The starting design was a 75-residue helical minibinder, modelled against a nucleotidyltransferase family protein from Pseudobdellovibrionaceae.

Target sequence: MKISKEMSRKQFAAAVVQQLEKHSISCVLVGGACVSIYTDEKHASKDLDFISPSSQENIEKALAEIGFERKGRYFNHPDSELYVEFPTGPVAIGNRIPVKPEGELKVQKTTIQMLSPTQSVMDRLSAWFHWNDRRSLIHALWICEKQPVSIDKIRRWAANENSEEKFGQFLEQYKKLSKK

Starting design: MTKAELLERLRRKLAYYREHAADGGGGYATQAPVYARLFDDPRFANVPWDDVAERAERESDAEIVARLYELVEAQ

Backbone model:
């Protein structure tokens, strides 16, 4: 795929994944980009975080072939406002480490490995639990509006995070969504 | 490599993630605590660091850290 201004976030992510796959570089989409995808862009940030164990140099060589430029930890392309980062990993959600990502997004012939909707909710809730980040609580609820999620998995995880009171606050808001 | 060299490698990675975690959420804020626990959680004192370090030159930080966490859970 050729990077262009007309690309959606999904298409841009798929172009990155496709190029990295050509170089046998694995990656997993995490963080705010998952929220954007699962909420049909209700949350819209410019950065995409991909967990990859590969070196920044190998990632740089691969992405340069399709016109990306590295600026420190960021990679950008002149024909896009989006940019990418590659934290090493392993994938973690709160205190659960390592986490196997359970989500996929298919864009044409490319499959993007990513957090599932349930895992993305948990990822956002970890910031609510541990840093009182109310924006992340709102993002979690936006995912729940658009995606089926496993409340039972989230409840069990929240207990292991010692965060049952803050989970209760999330659940209270979640139940208001279900009444619609 | 030696245990001391591996610990220094992992400390540099932790410092990198802490420096960039202030950009707000995402993978970097998640990564810093993962690496910090290697030094702050006493359960990691009992892992076979010399064996882990012996293999570490051929492994990514993610592979090393995942294995360290698995070793702690096996205790």
């Amino acid at each position: 795929m050729k990077i262009s201004k007309e690309m959606s976030r999904k298409q841009f992510a798929a172009a990155v994944v496709q190029q990295l796959e050509k170089h046998s570089i694995s990656c997993v989409l995490v963080g705010g980009a998952c929220v954007s995808i699962y909420t049909d862009e209700k949350h819209a940030s410019k950065d995409l975080d991909f967990i990859s164990p590969s070196s920044q140099e190998n990632i740089e060589k691969a992405l340069a072939e399709i016109g990306f430029e590295r600026k420190g930890r960021y990679f950008n392309h002149p024909d896009s406002e989006l940019y990418v980062e590659f934290p090493t990993g392993p994938v973690a959600i709160g205190n659960r480490i390592p986490v196997k990502p359970e989500g996929e997004l298919k864009v044409q012939k490319t499959t993007i490995q990513m957090l599932s909707p349930t895992q993305s909710v948990m990822d956002r809730l970890s910031a609510w639990f541990h840093w009182n980040d109310r924006r992340s609580l709102i993002h979690a609820l936006w995912i729940c509006e658009k995606q089926p999620v496993s409340i039972d998995k989230i409840r069990r995880w929240a207990a292991n995070e010692n965060s049952e009171e803050k989970f209760g606050q999330f659940l209270e808001q979640y139940k208001k969504l279900s009444k619609k | 490599m030696t245990k001391a060299e591996l610990l220094e490698r992992l400390r540099r990675k932790l410092a990198y993630y802490r420096e960039h975690a202030a950009d707000g959420g995402g993978g970097y804020a998640t990564q810093a605590p993962v690496y910090a626990r290697l030094f702050d959680d006493p359960r990691f004192a009992n892992v076979p660091w010399d064996d882990v370090a012996e293999r570490a030159e051929r492994e990514s930080d993610a592979e090393i850290v995942a294995r360290l966490y698995e070793l702690v859970e096996a205790q």

Three binder helices gathered around the target loop running from P87 to P90. On helix 1, K13 and Y17 hydrogen-bonded to target T88, while H20 and D23 met target R73. On helix 2, Y28, Q31 and Y35 lined the loop, and V34 and R37 reached target I97 and N95. Helix 5 covered target P90 with A62, V65 and A66.

All structures and outcomes here were computed rather than measured, with each edit judged by how a predicted interface scored. The best design at any point served as the baseline.

## Step 1: K13E/A62L

K13E/A62L was computed to be strongly unfavorable. Binder K13 had hydrogen-bonded to target T88, and A62 had nestled against target T88, G89 and P90. The variant could not be placed reliably. Glutamate cannot donate lysine's hydrogen bond, and leucine may have crowded the loop, but their effects were not separated.

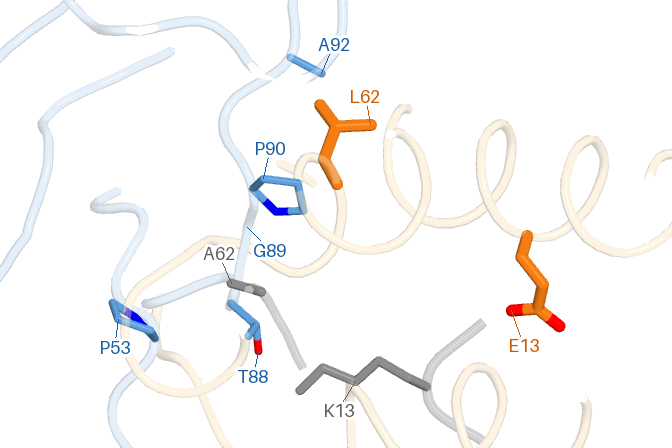
K13E/A62L near target T88, G89 and P90, with old side chains in gray, new ones in orange and target residues in blue. In every panel, a dashed line is a polar contact in that particular model; the text counts only contacts that most of the models share.

## Step 2: R37W

R37W was far inferior to the baseline by the score. Binder R37 had hydrogen-bonded to target N95, and with tryptophan no dependable binding mode emerged. A rigid, bulky ring was probably a poor substitute for a flexible polar chain.

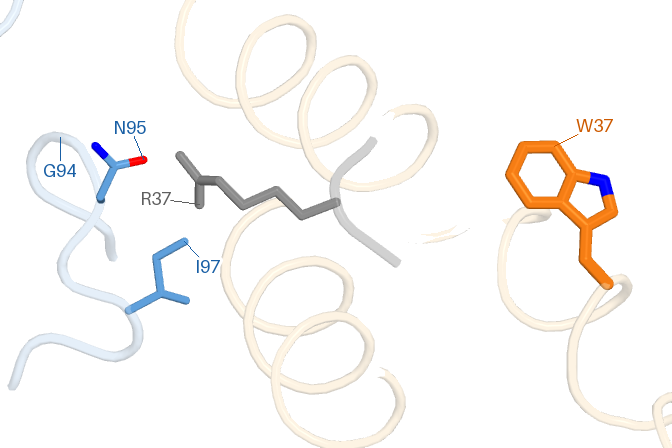
R37W beside target G94, N95 and I97.

## Step 3: Q31E/A66N

The pair Q31E/A66N was computed to be unfavorable. Binder Q31 had hydrogen-bonded to the backbone of target G89 and P90, and A66 had rested on target P90 and P98. The new placement was uncertain. Losing glutamine's donor group or pressing a polar amide against prolines could each have been responsible.

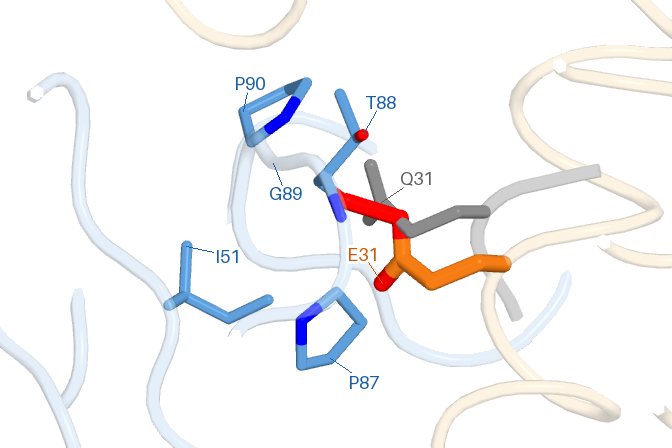
Q31E with target I51 and P87 through P90.

## Step 4: A62D

On its own, A62D proved far inferior by the score. Alanine had fitted against target T88, G89 and P90, whereas the aspartate variant had no well-defined position. Burying a carboxylate against this uncharged loop was probably costly.

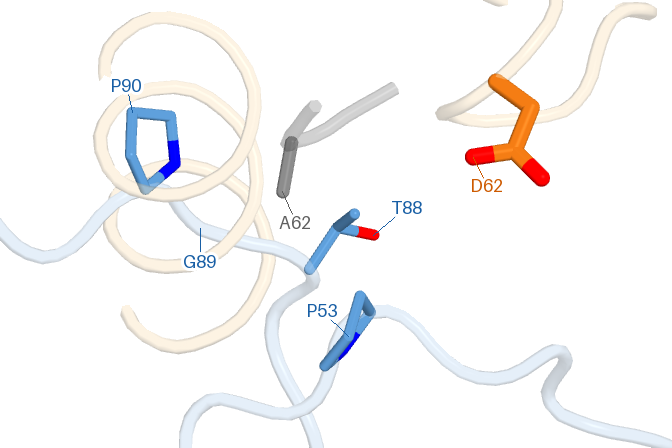
A62D facing target P53, T88, G89 and P90.

## Step 5: D61Q

D61Q left the score essentially unchanged and was not kept. Both side chains only grazed target T88, which suggested that charge mattered little at this peripheral position.

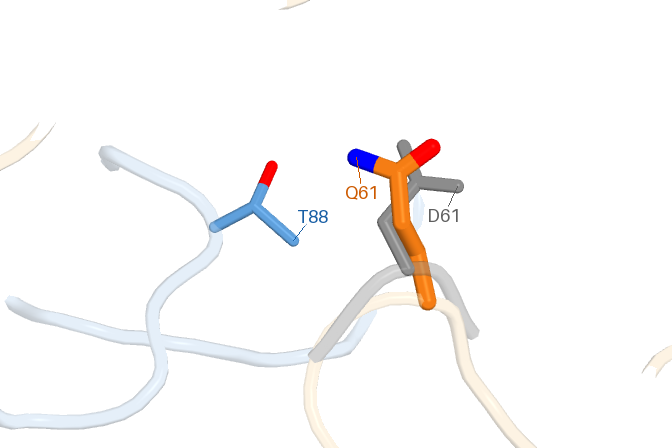
D61Q near target T88.

## Step 6: H20Y

H20Y was computed to be favorable and became the baseline. Histidine had packed against target R73 alone, while tyrosine also reached target G72. The larger ring plausibly covered more of this loop, and aromatic faces are good partners for arginine.

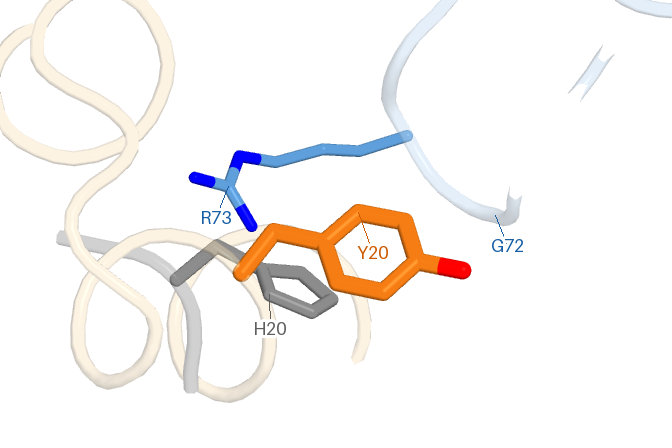
H20Y alongside target G72 and R73.

## Step 7: Y16E/A62S

By the score, Y16E/A62S was far superior, and both edits joined H20Y in the baseline. Binder Y16 had only brushed target Q56 and R70, and glutamate made no lasting contact. Binder S62 kept alanine's contacts with target T88 and G89 and added P53, perhaps because serine was small enough to fit while reaching slightly farther.

Some packing was lost, between binder K13, Y28 and Q31 and target T88, R73 and P87, respectively. The contacts did not fully explain the gain, and neither edit could be credited alone.

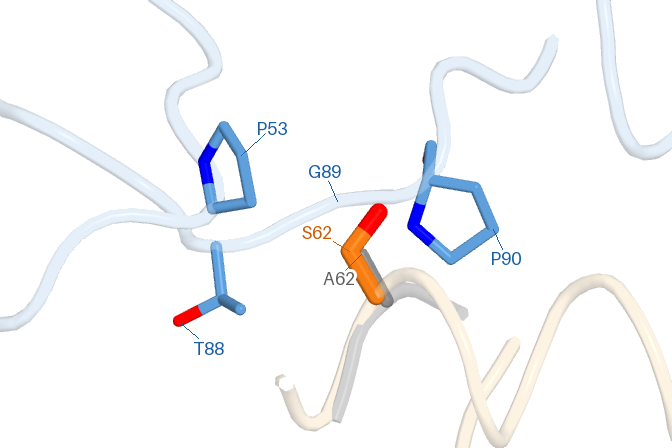
A62S among target P53, T88, G89 and P90.

## Step 8: A29L/E59M

A29L/E59M was computed to be highly unfavorable. Neither binder A29, on helix 2, nor E59, in a loop, had touched the target consistently, yet the variant found no reliable placement. Lost side-chain contacts could not explain this.

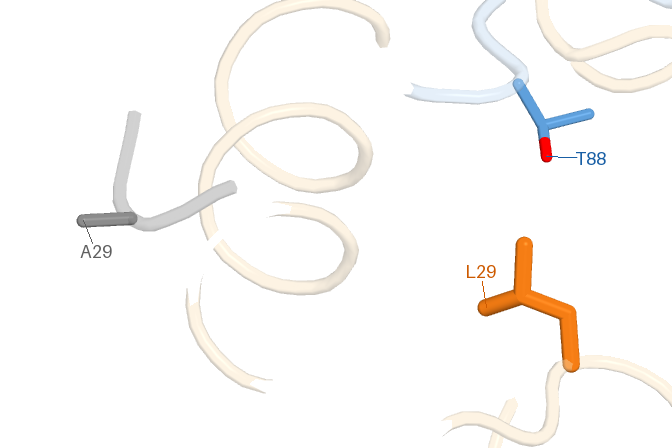
A29L, with target T88 drawn.

## Step 9: A29L

A29L alone was far inferior by the score. Like alanine, leucine had no regular target partner, but the binder shifted. Binder K13 lost its hydrogen bond to target T88, D23 its backbone hydrogen bond to target R73, and Y28 its packing against target E85. The added bulk may have acted indirectly, by disturbing how the binder's helices sat together.

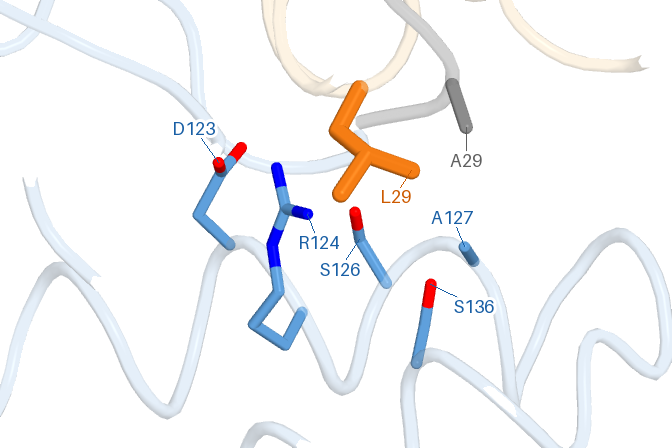
A29L, with the old binder laid onto the new pose and target D123, R124, S126, A127 and S136 drawn.

## Step 10: A29L/A66Q

Combining A29L with A66Q was computed to be strongly unfavorable. Binder L29 stayed out of steady contact, Q66 retained alanine's packing on target P90 and P98, and binder S60 came away from target P53. Since A29L was already costly alone, little could be concluded about glutamine.

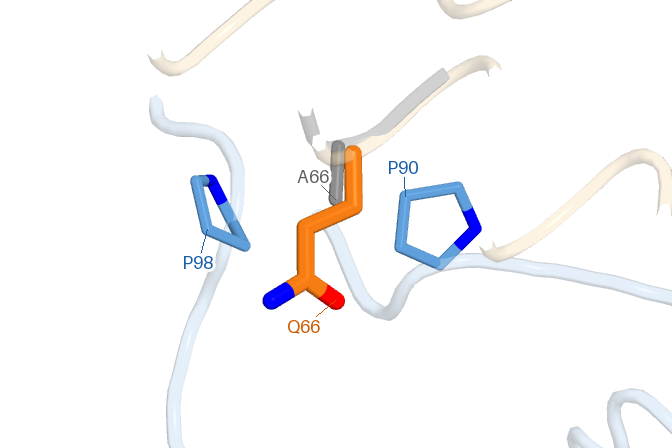
A66Q against target P90 and P98.

## Step 11: Y28L

With Y28L, the design was far inferior by the score. Tyrosine had lain against target E85 and P87, and the leucine variant could not be positioned with confidence. A flat aromatic ring stacks well on proline, and a shorter, branched chain probably could not cover the same surface.

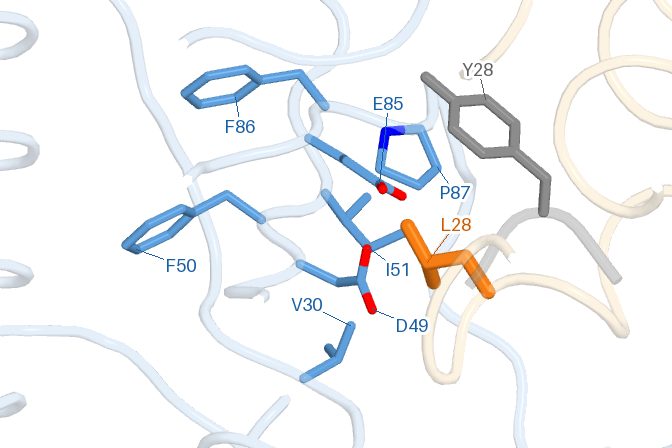
Y28L near target D49, I51, E85, F86 and P87.

## Step 12: K13L/A29L

The computed effect of K13L/A29L was strongly unfavorable. Leucine at binder position 13 could not form lysine's hydrogen bond to target T88, and no clear binding mode remained. A29L might have caused the decline by itself.

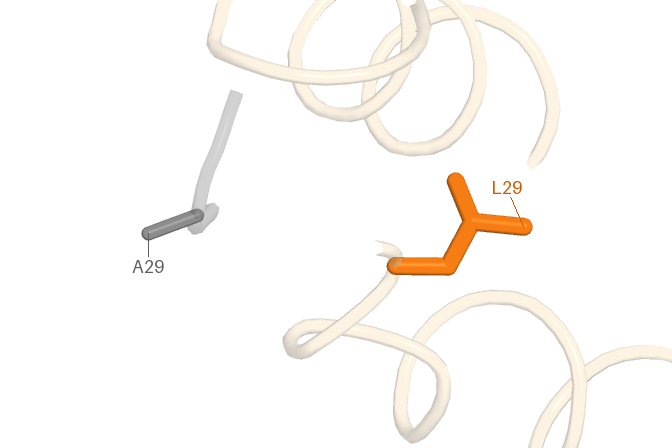
A29L, with no target residue close enough to be drawn.

## Step 13: D23E/E63Q

D23E/E63Q was inferior by the score. Binder E23 kept the salt bridge to target R73 but lost aspartate's packing and backbone hydrogen bond there. Binder Q63 skimmed target P53, where glutamate had made no steady contact.

Binder Y17, Y28 and Q31 gained contacts, but K13 and Y35 lost their hydrogen bonds to the target loop, and S60 left target P53. The longer acid may have altered the register, although E63Q could also have contributed.

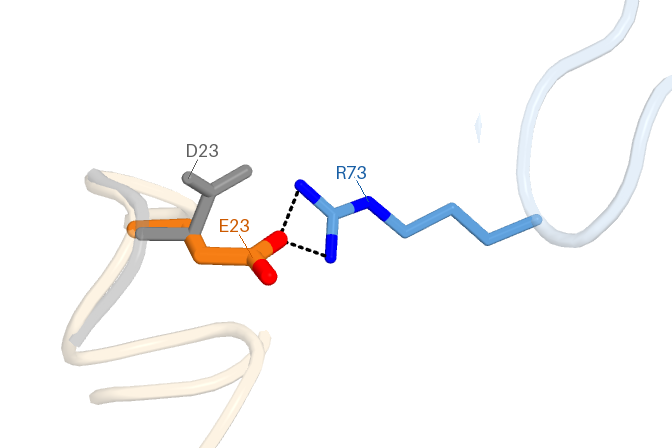
D23E beside target R73.

## Step 14: G25P

G25P was computed to be unfavorable. Glycine, in a binder loop, had lightly touched target R73 and E85, and proline did not hold those contacts. Binder Y17, Y20 and Y28 gained interactions, while S60 and S62 lost packing on target P53 and G89, respectively. Proline's restricted backbone may have reshaped the turn into helix 2.

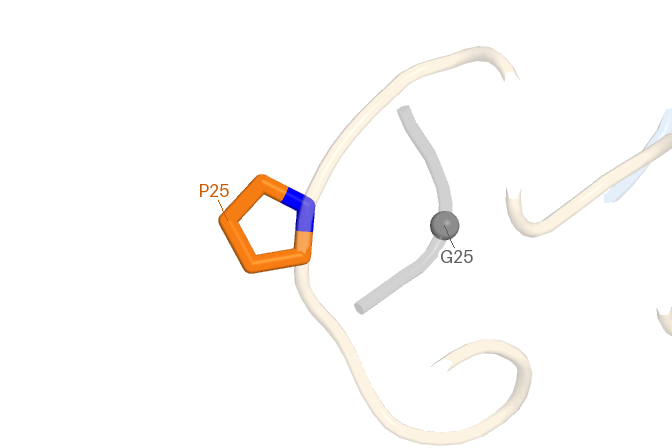
G25P, with no target residue near enough to be shown.

## Step 15: K13L/D61F

The K13L/D61F variant was far inferior by the score. Binder L13 gave up the hydrogen bond to target T88, and F61, like aspartate, merely brushed that residue. Binder S62 also lost its packing there. A weakened hold on T88 was a plausible cause, though neither edit was tested alone.

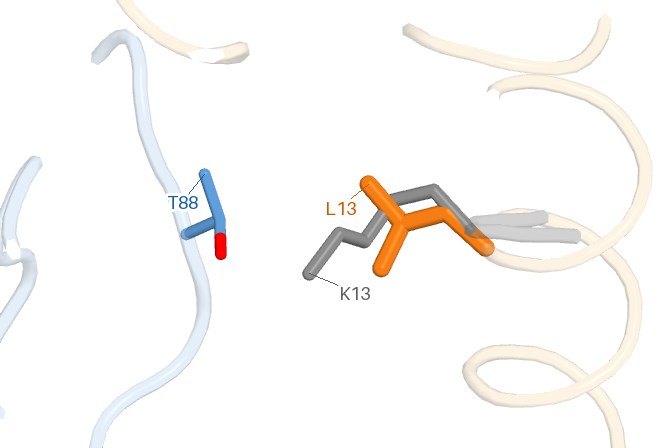
K13L near target T88.

## Step 16: D23E/A29L

D23E/A29L was computed to be very unfavorable. Binder E23 retained only the salt bridge to target R73, and L29 had no stable partner. The binder moved, separating K13 from target T88 and S60 from target P53. The shift recalled A29L alone, leaving the contribution of D23E unclear.

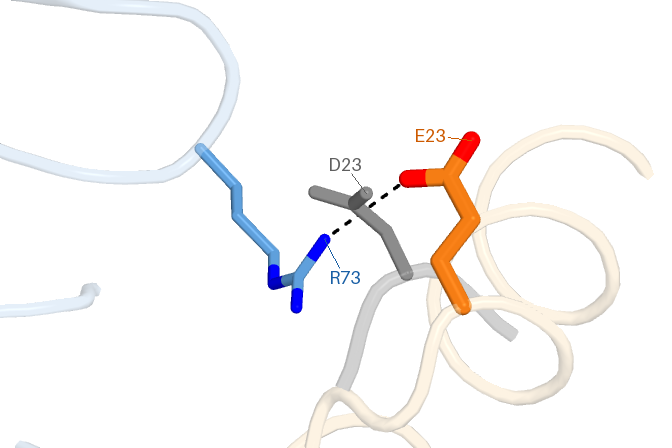
D23E with target R73.

## Step 17: V34G

By the score, V34G was far inferior. Valine had packed against target I97, and without it the binder's placement became uncertain. Glycine removed a hydrophobic contact and may also have destabilized helix 2.

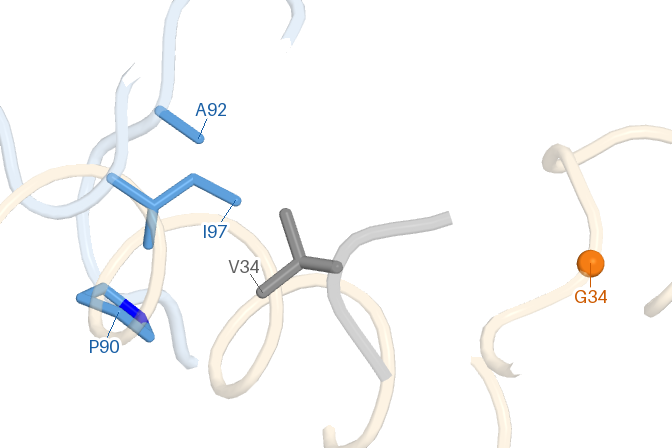
V34G near target P90, A92 and I97.

## The resulting design

The best design overall carried Y16E/H20Y/A62S. It was far superior to the start by the score, and its interface was predicted with confidence.

Final design: MTKAELLERLRRKLAEYREYAADGGGGYATQAPVYARLFDDPRFANVPWDDVAERAERESDSEIVARLYELVEAQ

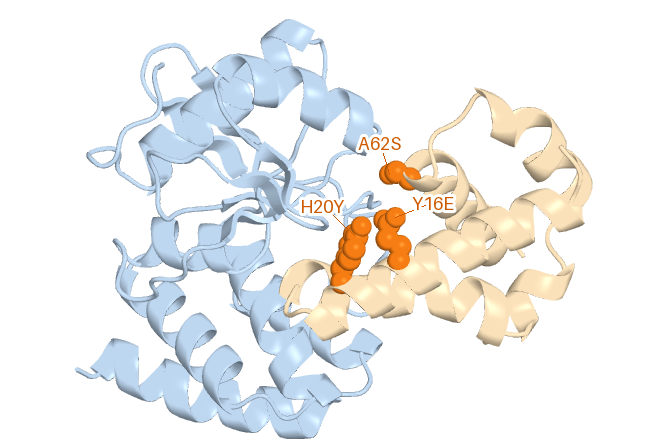
The whole final complex, with the target in pale blue, the binder in pale orange and side chains that differ from the start as orange spheres.

The predictions favored a close fit around the target's P87–P90 loop. Binder K13, Y17 and Y35 supplied hydrogen bonds to target T88 and G89, and every variant replacing K13 fared much worse, though always alongside another edit. Position 28 preferred an aromatic ring against target E85 and P87. Position 62 suited a small, uncharged side chain, with serine, accompanied by Y16E, in the best design. Binder S60 and Q31 packed on target P53 and I51, while V65 and A66 covered target P90.

On one flank, the models favored tyrosine at binder position 20 and retained the short acid D23 against target R73. On the other, they favored hydrophobic packing on target I97, provided by V34 and Y69, and a flexible hydrogen-bond donor at position 37 for target N95.

The predictions argued against an acid, and possibly bulk, at binder position 62, tryptophan at 37, leucine at 28 and glycine at 34. They also favored keeping G25 flexible and A29 small, even though neither made substantial contact with the target.